User: What surface of the target does this binder cover? The target is a DUF2314 domain-containing protein from Hymenobacter, possibly just one domain of it, and the binder is a 72-residue minibinder.

Target sequence: MIASFAQLLAFQATAQQNAPVNSAPLAPNAPADRPMSVVVADKADSEAASAAFEQHIAPAIKKARATLPQAKNRFLQGLPSGQAFYVTTRISDPNGPYEQVFVRVKQWQGTRVQGFIASQLDVVKTYQQNQLITFSTSDIFDWTISRPDGSEEGNFIGKLIDADSQ

Starting binder: SVVRDRLLPPRRVRRLRPGVTAEGRLVLTFEFYPDDDDPPPPDSPDGRQVVEVRSLEELEEVLRYYLPGFLA

A model of the two together, with the target as the first chain:
Amino acid sequence: MIASFAQLLAFQATAQQNAPVNSAPLAPNAPADRPMSVVVADKADSEAASAAFEQHIAPAIKKARATLPQAKNRFLQGLPSGQAFYVTTRISDPNGPYEQVFVRVKQWQGTRVQGFIASQLDVVKTYQQNQLITFSTSDIFDWTISRPDGSEEGNFIGKLIDADSQ
Amino acid sequence: SVVRDRLLPPRRVRRLRPGVTAEGRLVLTFEFYPDDDDPPPPDSPDGRQVVEVRSLEELEEVLRYYLPGFLA
């Protein structure tokens, strides 16, 4: 299975469903004659929006993960002066909020990646921009090599979004 | 629409970063290319737009506004 944005949402749903009890939050809990018509499912509507967005970008994540080994090798061999290596990952607060961020990679040893959060943060509260974090390569959704002239390699999610912007 | 009233004018989107709040709501952060002919307003000097999306209808409205190709 490919590491996609749909997999990110499936990872969220899987983690929720696989929280050690593997709760069945989908189990019906209303009696057959109990009216459900007045329930406003604002959270369900937002989750549907998240899933729709995730489905759209899933192919980009798949391509990014498929090419990640070659991108890692480029980082380890040393990039030309002025180029920088970024990865896209997710950070989470303990109480559940999360957001996707860019991380400027500084060290990469085996499956352990260490770098500085490059993104300005808008959702999570227990992290800061420029904070040094360590995470697994399995948490990477995209990669970007930036050049001084503003051009980029990789950034498959960004290229999809840029095309959609037109 | 109420969500569009809070959006910057349409700009070419460089990056889009999703997030989810503690309430389970989708947040989209749009980061734009710099544009010397259309600088960001003084009250949004970073040149980015953060949008909390509460429904599929709002998602479609925001995407149609910033990413017309997404729905094509």

Advisor: It covers the target's strand around Y98 and Q100, the neighbouring loop from S119 to V123, and helical surfaces around F53 and I161. The patch mixes hydrophobic side chains with acidic ones such as E99, D122 and D162. All structures and binding outcomes here are computed, and none is measured. Each variant is compared with the template, the best design so far, which at first is the starting binder.

User: How does the variant with R to L at position 48 fare against the template?

Advisor: It is predicted to fare worse. In this binder loop, arginine forms a salt bridge with the target's D122 and a hydrogen bond with Q120. Leucine still rests against Q120 but can make neither polar interaction, which probably explains the drop.

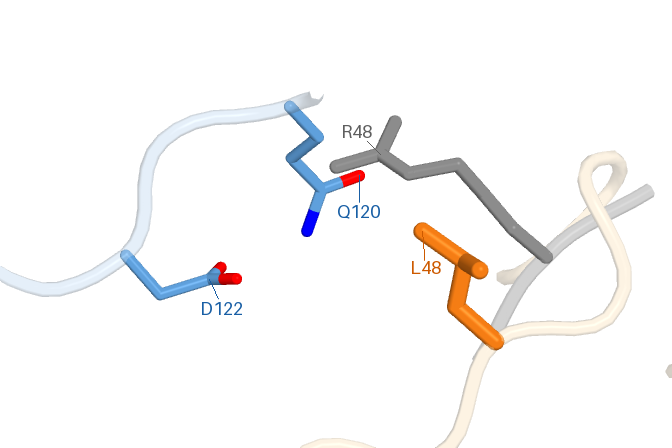
R to L at position 48 near the target's Q120 and D122, with the old side chain gray, the new one orange and target residues blue. Throughout, dashed lines are the polar contacts of just the one model drawn; the discussion ignores those that don't recur across predictions.

User: Predict the consequence of L to Y at position 26 for target engagement.

Advisor: Probably no change in engagement. Leucine, in the binder's second strand, lies against the target's A49 and S50 and hydrogen-bonds through its backbone to S46. Tyrosine keeps only the S50 contact, and hydrogen bonds to the target's D122 and Q120 disappear elsewhere, all at no evident cost.

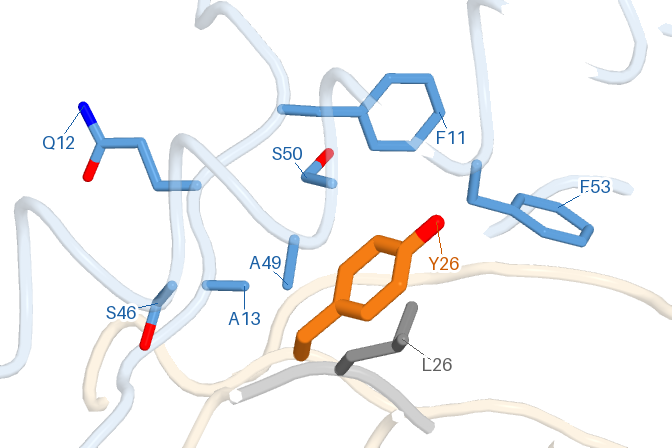
L to Y at position 26, with the target's S46, A49, S50 and F53.

User: Would V to F at position 20 hurt how this binder sticks?

Advisor: Yes, it's predicted to hurt. Valine, in the binder's first strand, pairs backbone to backbone with the target's Y98 and leans on that residue. Phenylalanine keeps both interactions and also reaches the target's S46, so the contacts don't explain the loss. A rigid ring may simply fit poorly here.

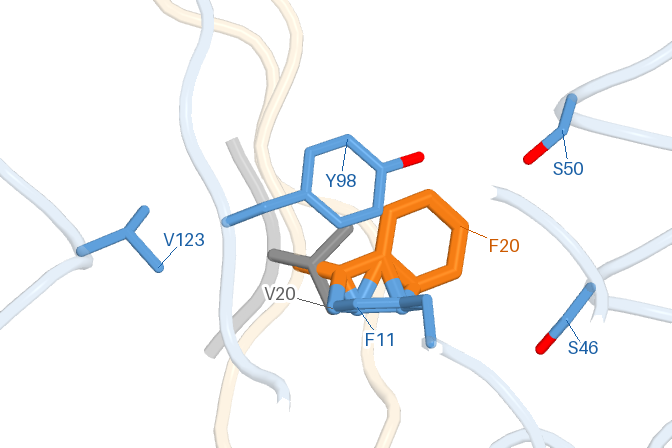
V to F at position 20, with the target's S46, S50 and Y98.

User: Tell me whether the variant with A to F at position 22 gains or loses affinity.

Advisor: Neither; predicted affinity is unchanged. This binder loop alanine touches the target's P97, and phenylalanine extends the contact to N95. Meanwhile the binder's D46 loses its hydrogen bond to the target's Q120. The extra surface brings no net benefit.

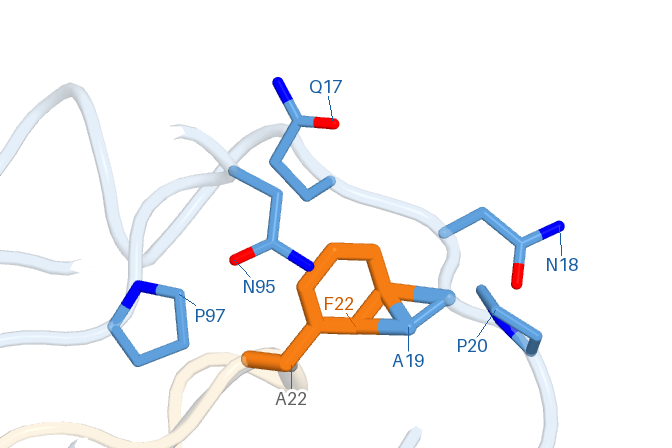
A to F at position 22 near the target's N95 and P97, with the old binder overlaid on the new pose.

User: Is R to H at position 17 likely to hurt the interaction?

Advisor: No, the predicted interaction stays about the same. This first-strand arginine forms salt bridges with the target's E99 and D122 and hydrogen bonds to the backbone of Q100 and Q120. The shorter, mostly neutral histidine only grazes Q100 and S119. The contacts don't explain why so much can go without penalty.

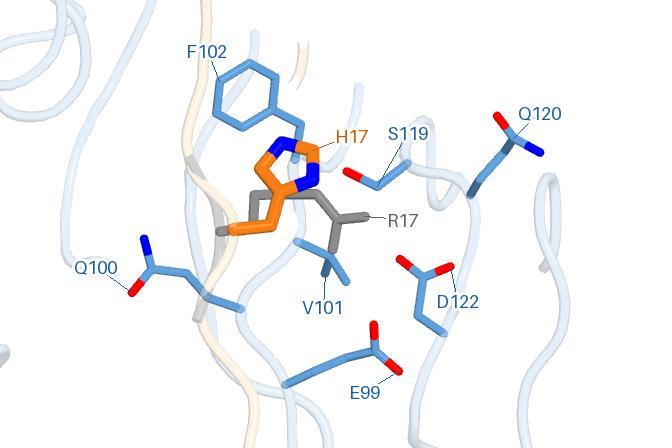
R to H at position 17, with the target's E99, Q100, S119, Q120 and D122.

User: How does R to Y at position 11 compare with the template?

Advisor: It fares about equally in the prediction. Neither side chain holds a lasting target contact from this binder loop. The binder does settle differently, bringing its L28 against the target's F53 and its R54 backbone to the target's S46, but to no advantage.

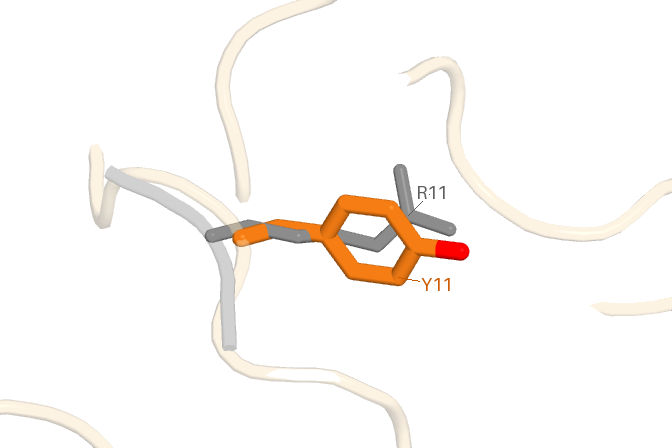
R to Y at position 11, with the old binder overlaid on the new pose and no target residue near enough to draw.

User: What does L to K at position 28 do to engagement?

Advisor: Probably far weaker engagement. Leucine, in the binder's second strand, only brushes the target's F53, yet with lysine the complex cannot be modelled with confidence. A charge may be costly in these hydrophobic surroundings, or it may disturb the binder's own fold.

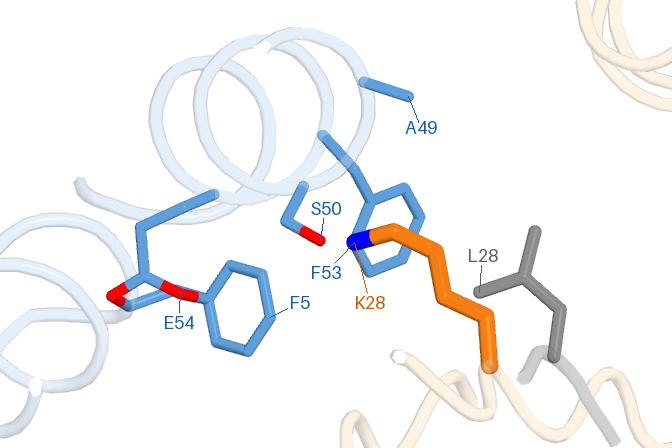
L to K at position 28 near the target's A49, S50 and F53, with the variant overlaid on the earlier design's pose.

User: Would R to K at position 17 weaken the binder's hold?

Advisor: No, likely no real effect. Lysine preserves arginine's salt bridges to the target's E99 and D122 and the hydrogen bond to the Q120 backbone, while the binder's R15 loses its bridge to the target's E152. Since histidine also does as well, a positive charge seems optional here.

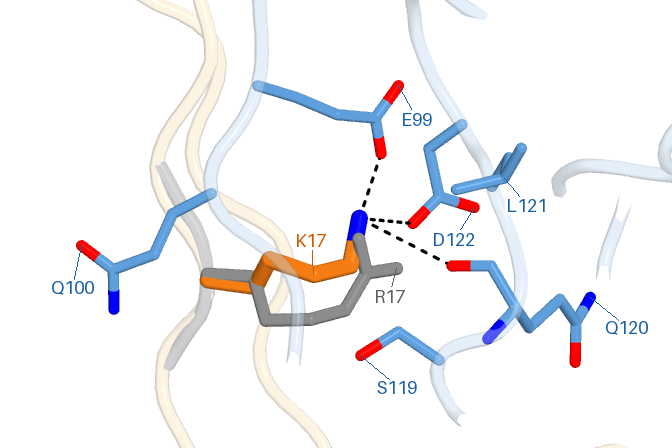
R to K at position 17 near the target's E99, Q120 and D122, with the old binder overlaid on the new pose.

User: Does R to G at position 48 gain or lose affinity?

Advisor: It loses predicted affinity. Glycine gives up all of arginine's contacts with the target's Q120 and D122, and the binder shifts, its L28 meeting the target's F53. Leucine and glycine differ greatly in size and both fall short, suggesting that arginine's charged, hydrogen-bonding tip is what matters.

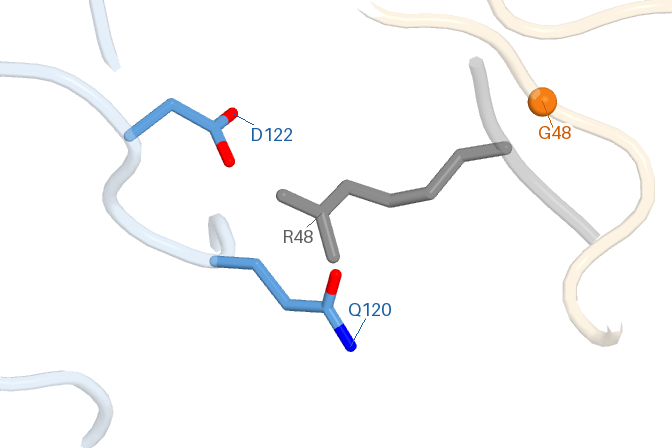
R to G at position 48, with the target's Q120 and D122.

User: Is V to R at position 20 likely to hurt the interaction?

Advisor: No, it should actually help, by the prediction, and this variant becomes the template. Arginine retains valine's backbone pairing and packing with the target's Y98 and adds a hydrogen bond to the G96 backbone. Elsewhere the binder's L28 meets the target's F53, while its R12 and V13 let go of the target's D162 and S165. A flexible chain with a polar tip plausibly exploits this site in a way phenylalanine cannot.

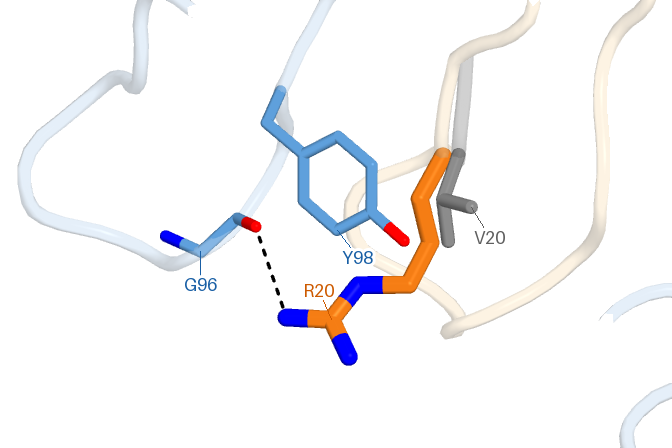
V to R at position 20, with the target's G96 and Y98.

User: How does P to R at position 10 fare against that template?

Advisor: It is predicted to fare about equally. Neither proline nor arginine stays in touch with the target from this binder loop, so the added charge has no steady partner there.

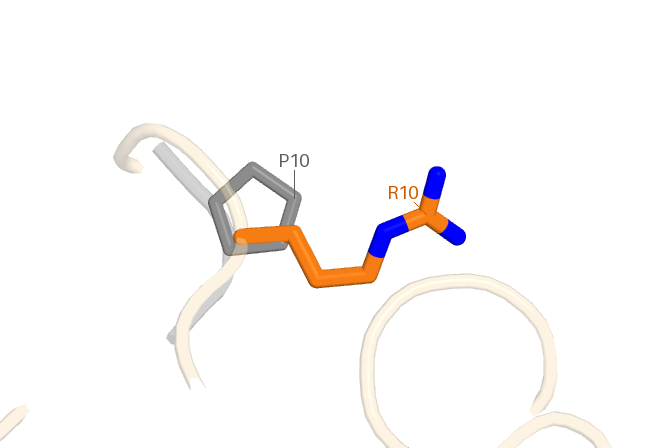
P to R at position 10, with no target residue close enough to appear.

User: Predict the consequence of L to W at position 56.

Advisor: Probably weaker engagement. Leucine, in the binder's second helix, sits on the target's A48 and A49. Tryptophan keeps these, hydrogen-bonds to D45 and reaches F5, L8, L9 and Q12 near the target's N-terminus. But the binder moves: its P18 leaves the target's F53, although its R12 and V13 regain their partners. The large ring may push it into a poorer fit despite the added contacts.

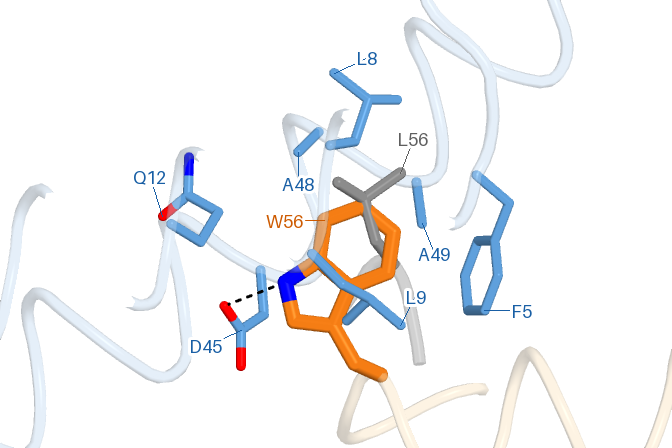
L to W at position 56, with the target's F5, L8, L9, Q12, D45, A48 and A49.

User: Would V to L at position 13 hurt how the binder sticks?

Advisor: Yes, it's predicted to hurt a great deal. In this binder loop, valine just skims the target's I161, whereas leucine presses against it. The pose changes, with the binder's R17 and L59 losing the target's F102 and F53, while its L56 and L67 gain contacts. The longer side chain may act as a wedge, though that hardly accounts for so large a drop.

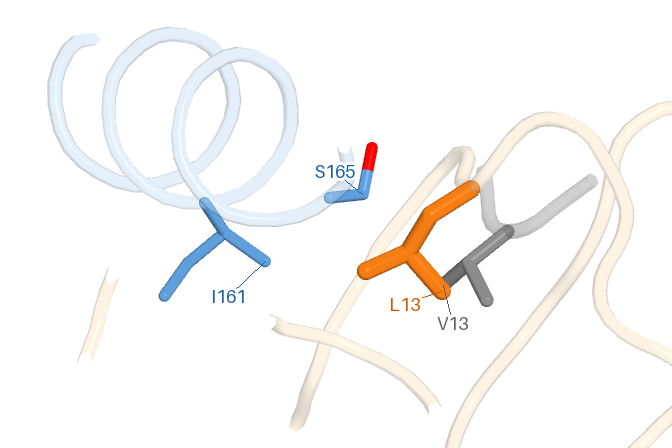
V to L at position 13, with the target's I161 and S165.

User: Does L to I at position 56 gain or lose affinity?

Advisor: Neither; affinity is expected to be unchanged. Isoleucine covers the target's A48 and A49 just as leucine does. Set beside tryptophan, this suggests that a medium-sized aliphatic side chain suits the spot.

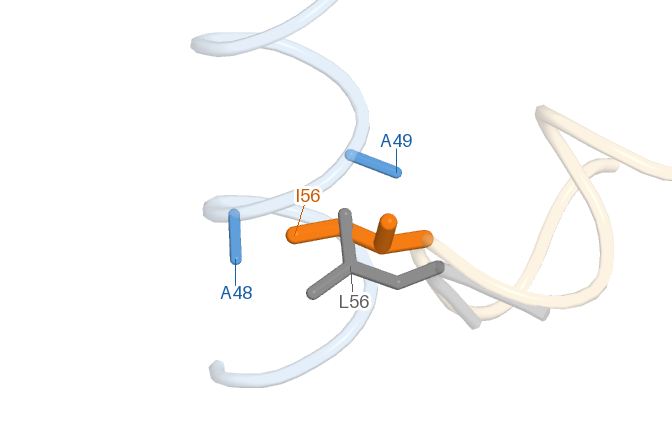
L to I at position 56 near the target's A48 and A49, with the old binder overlaid on the new pose.

User: Is F to P at position 70 likely to hurt the interaction?

Advisor: Yes, the prediction is that it hurts. In the template, this phenylalanine in the binder's tail nestles among the target's F53, H56, L160 and I161, with a backbone hydrogen bond to H56. Proline touches only Q166. Leaving that largely hydrophobic patch probably costs more than the binder's L63 recovers by reaching the target's F5.

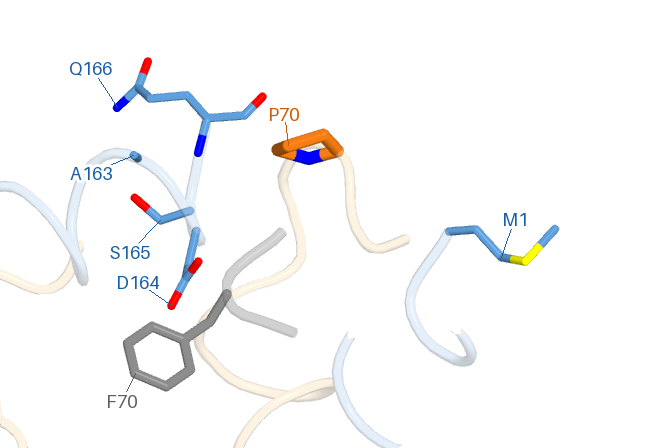
F to P at position 70 near the target's D164, S165 and Q166, with the old binder overlaid on the new pose.

User: How does T to D at position 21 compare with the template?

Advisor: It is predicted to fare better and becomes the new template. Threonine, in the binder's first strand, makes glancing contact with the target's P97 and V123; aspartate rests on V123 without forming a salt bridge. As the pose shifts, the binder's R12 and V13 recover their bonds to the target's D162 and S165, and its R20 reaches the target's S46. The binder's R15, R17 and A22 lose the target's E152, D122 and P97, respectively. The benefit may come from this repositioning, since aspartate's own contact explains little.

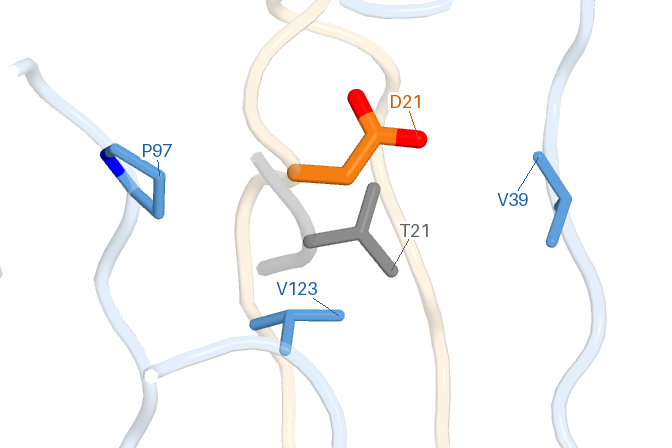
T to D at position 21, with the target's V39, P97 and V123.

User: What does L to V at position 16 do to engagement?

Advisor: Probably no change. Both side chains reach the target's F53 and I161 from the binder's first strand, so the smaller hydrophobic residue seems sufficient. The binder's R48 also picks up a hydrogen bond to the target's L121 backbone.

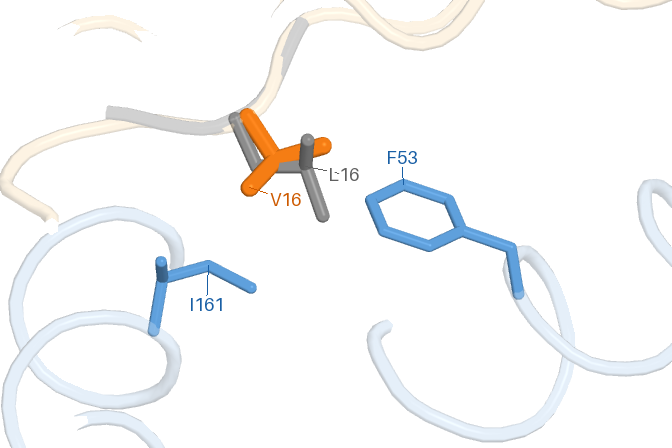
L to V at position 16, with the target's F53 and I161.

User: Would R to A at position 25 weaken the binder's hold?

Advisor: No, likely no real effect. In the template, this second-strand arginine lies along the target's V39 and A41 without using its charge. Alanine only lightly touches V39, V40 and S46, and the binder's R14 and Y33 lose bonds to the target's E152 and D162. The long side chain appears dispensable.

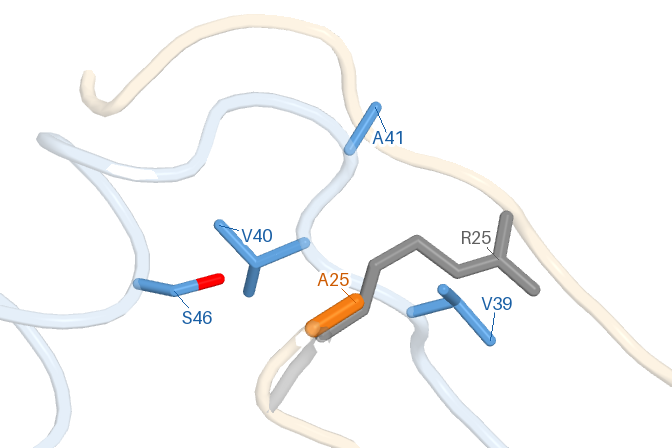
R to A at position 25, with the target's V39, V40, A41 and S46.

User: Which design is best overall, and what does this target want from a binder?

Advisor: The best carries two replacements, V to R at position 20 and T to D at position 21, and is predicted to bind far better than the starting binder.

Final binder: SVVRDRLLPPRRVRRLRPGRDAEGRLVLTFEFYPDDDDPPPPDSPDGRQVVEVRSLEELEEVLRYYLPGFLA

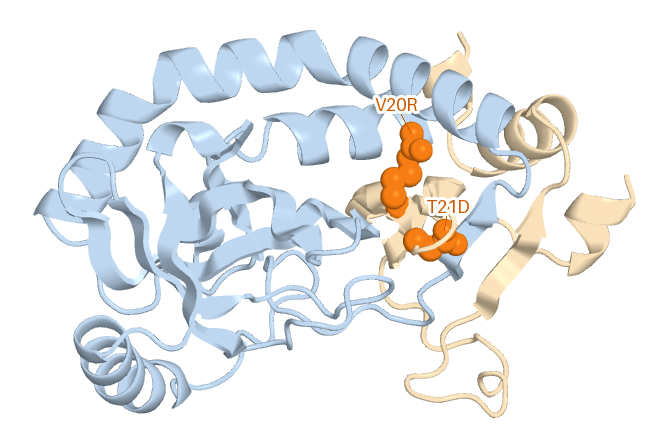
The whole final complex, with the target pale blue, the binder pale orange and the side chains that differ from the start as orange spheres.

Its confidently modelled interface rests on backbone pairing. The binder's P18 and R20 pair with the target's Q100 and Y98, and its second and third strands pair with the target's stretch from P35 to A41.

The predictions favor arginine at binder position 48, facing the target's D122, and at position 20, where in the final model it forms a salt bridge with the target's E47 and hydrogen bonds with S50 and Y98. They favor aspartate over threonine beside it at 21. For hydrophobic packing, they favor phenylalanine at binder position 70 against the target's F53 and H56, leucine or valine at 16, leucine at 28, valine at 13, and leucine or isoleucine at 56. Binder positions 10, 11, 17, 22, 25 and 26 tolerate the replacements tried.

The changes to avoid, by these predictions, are lysine at 28 and leucine at 13 above all, followed by phenylalanine at 20, tryptophan at 56, proline at 70, and leucine or glycine at 48.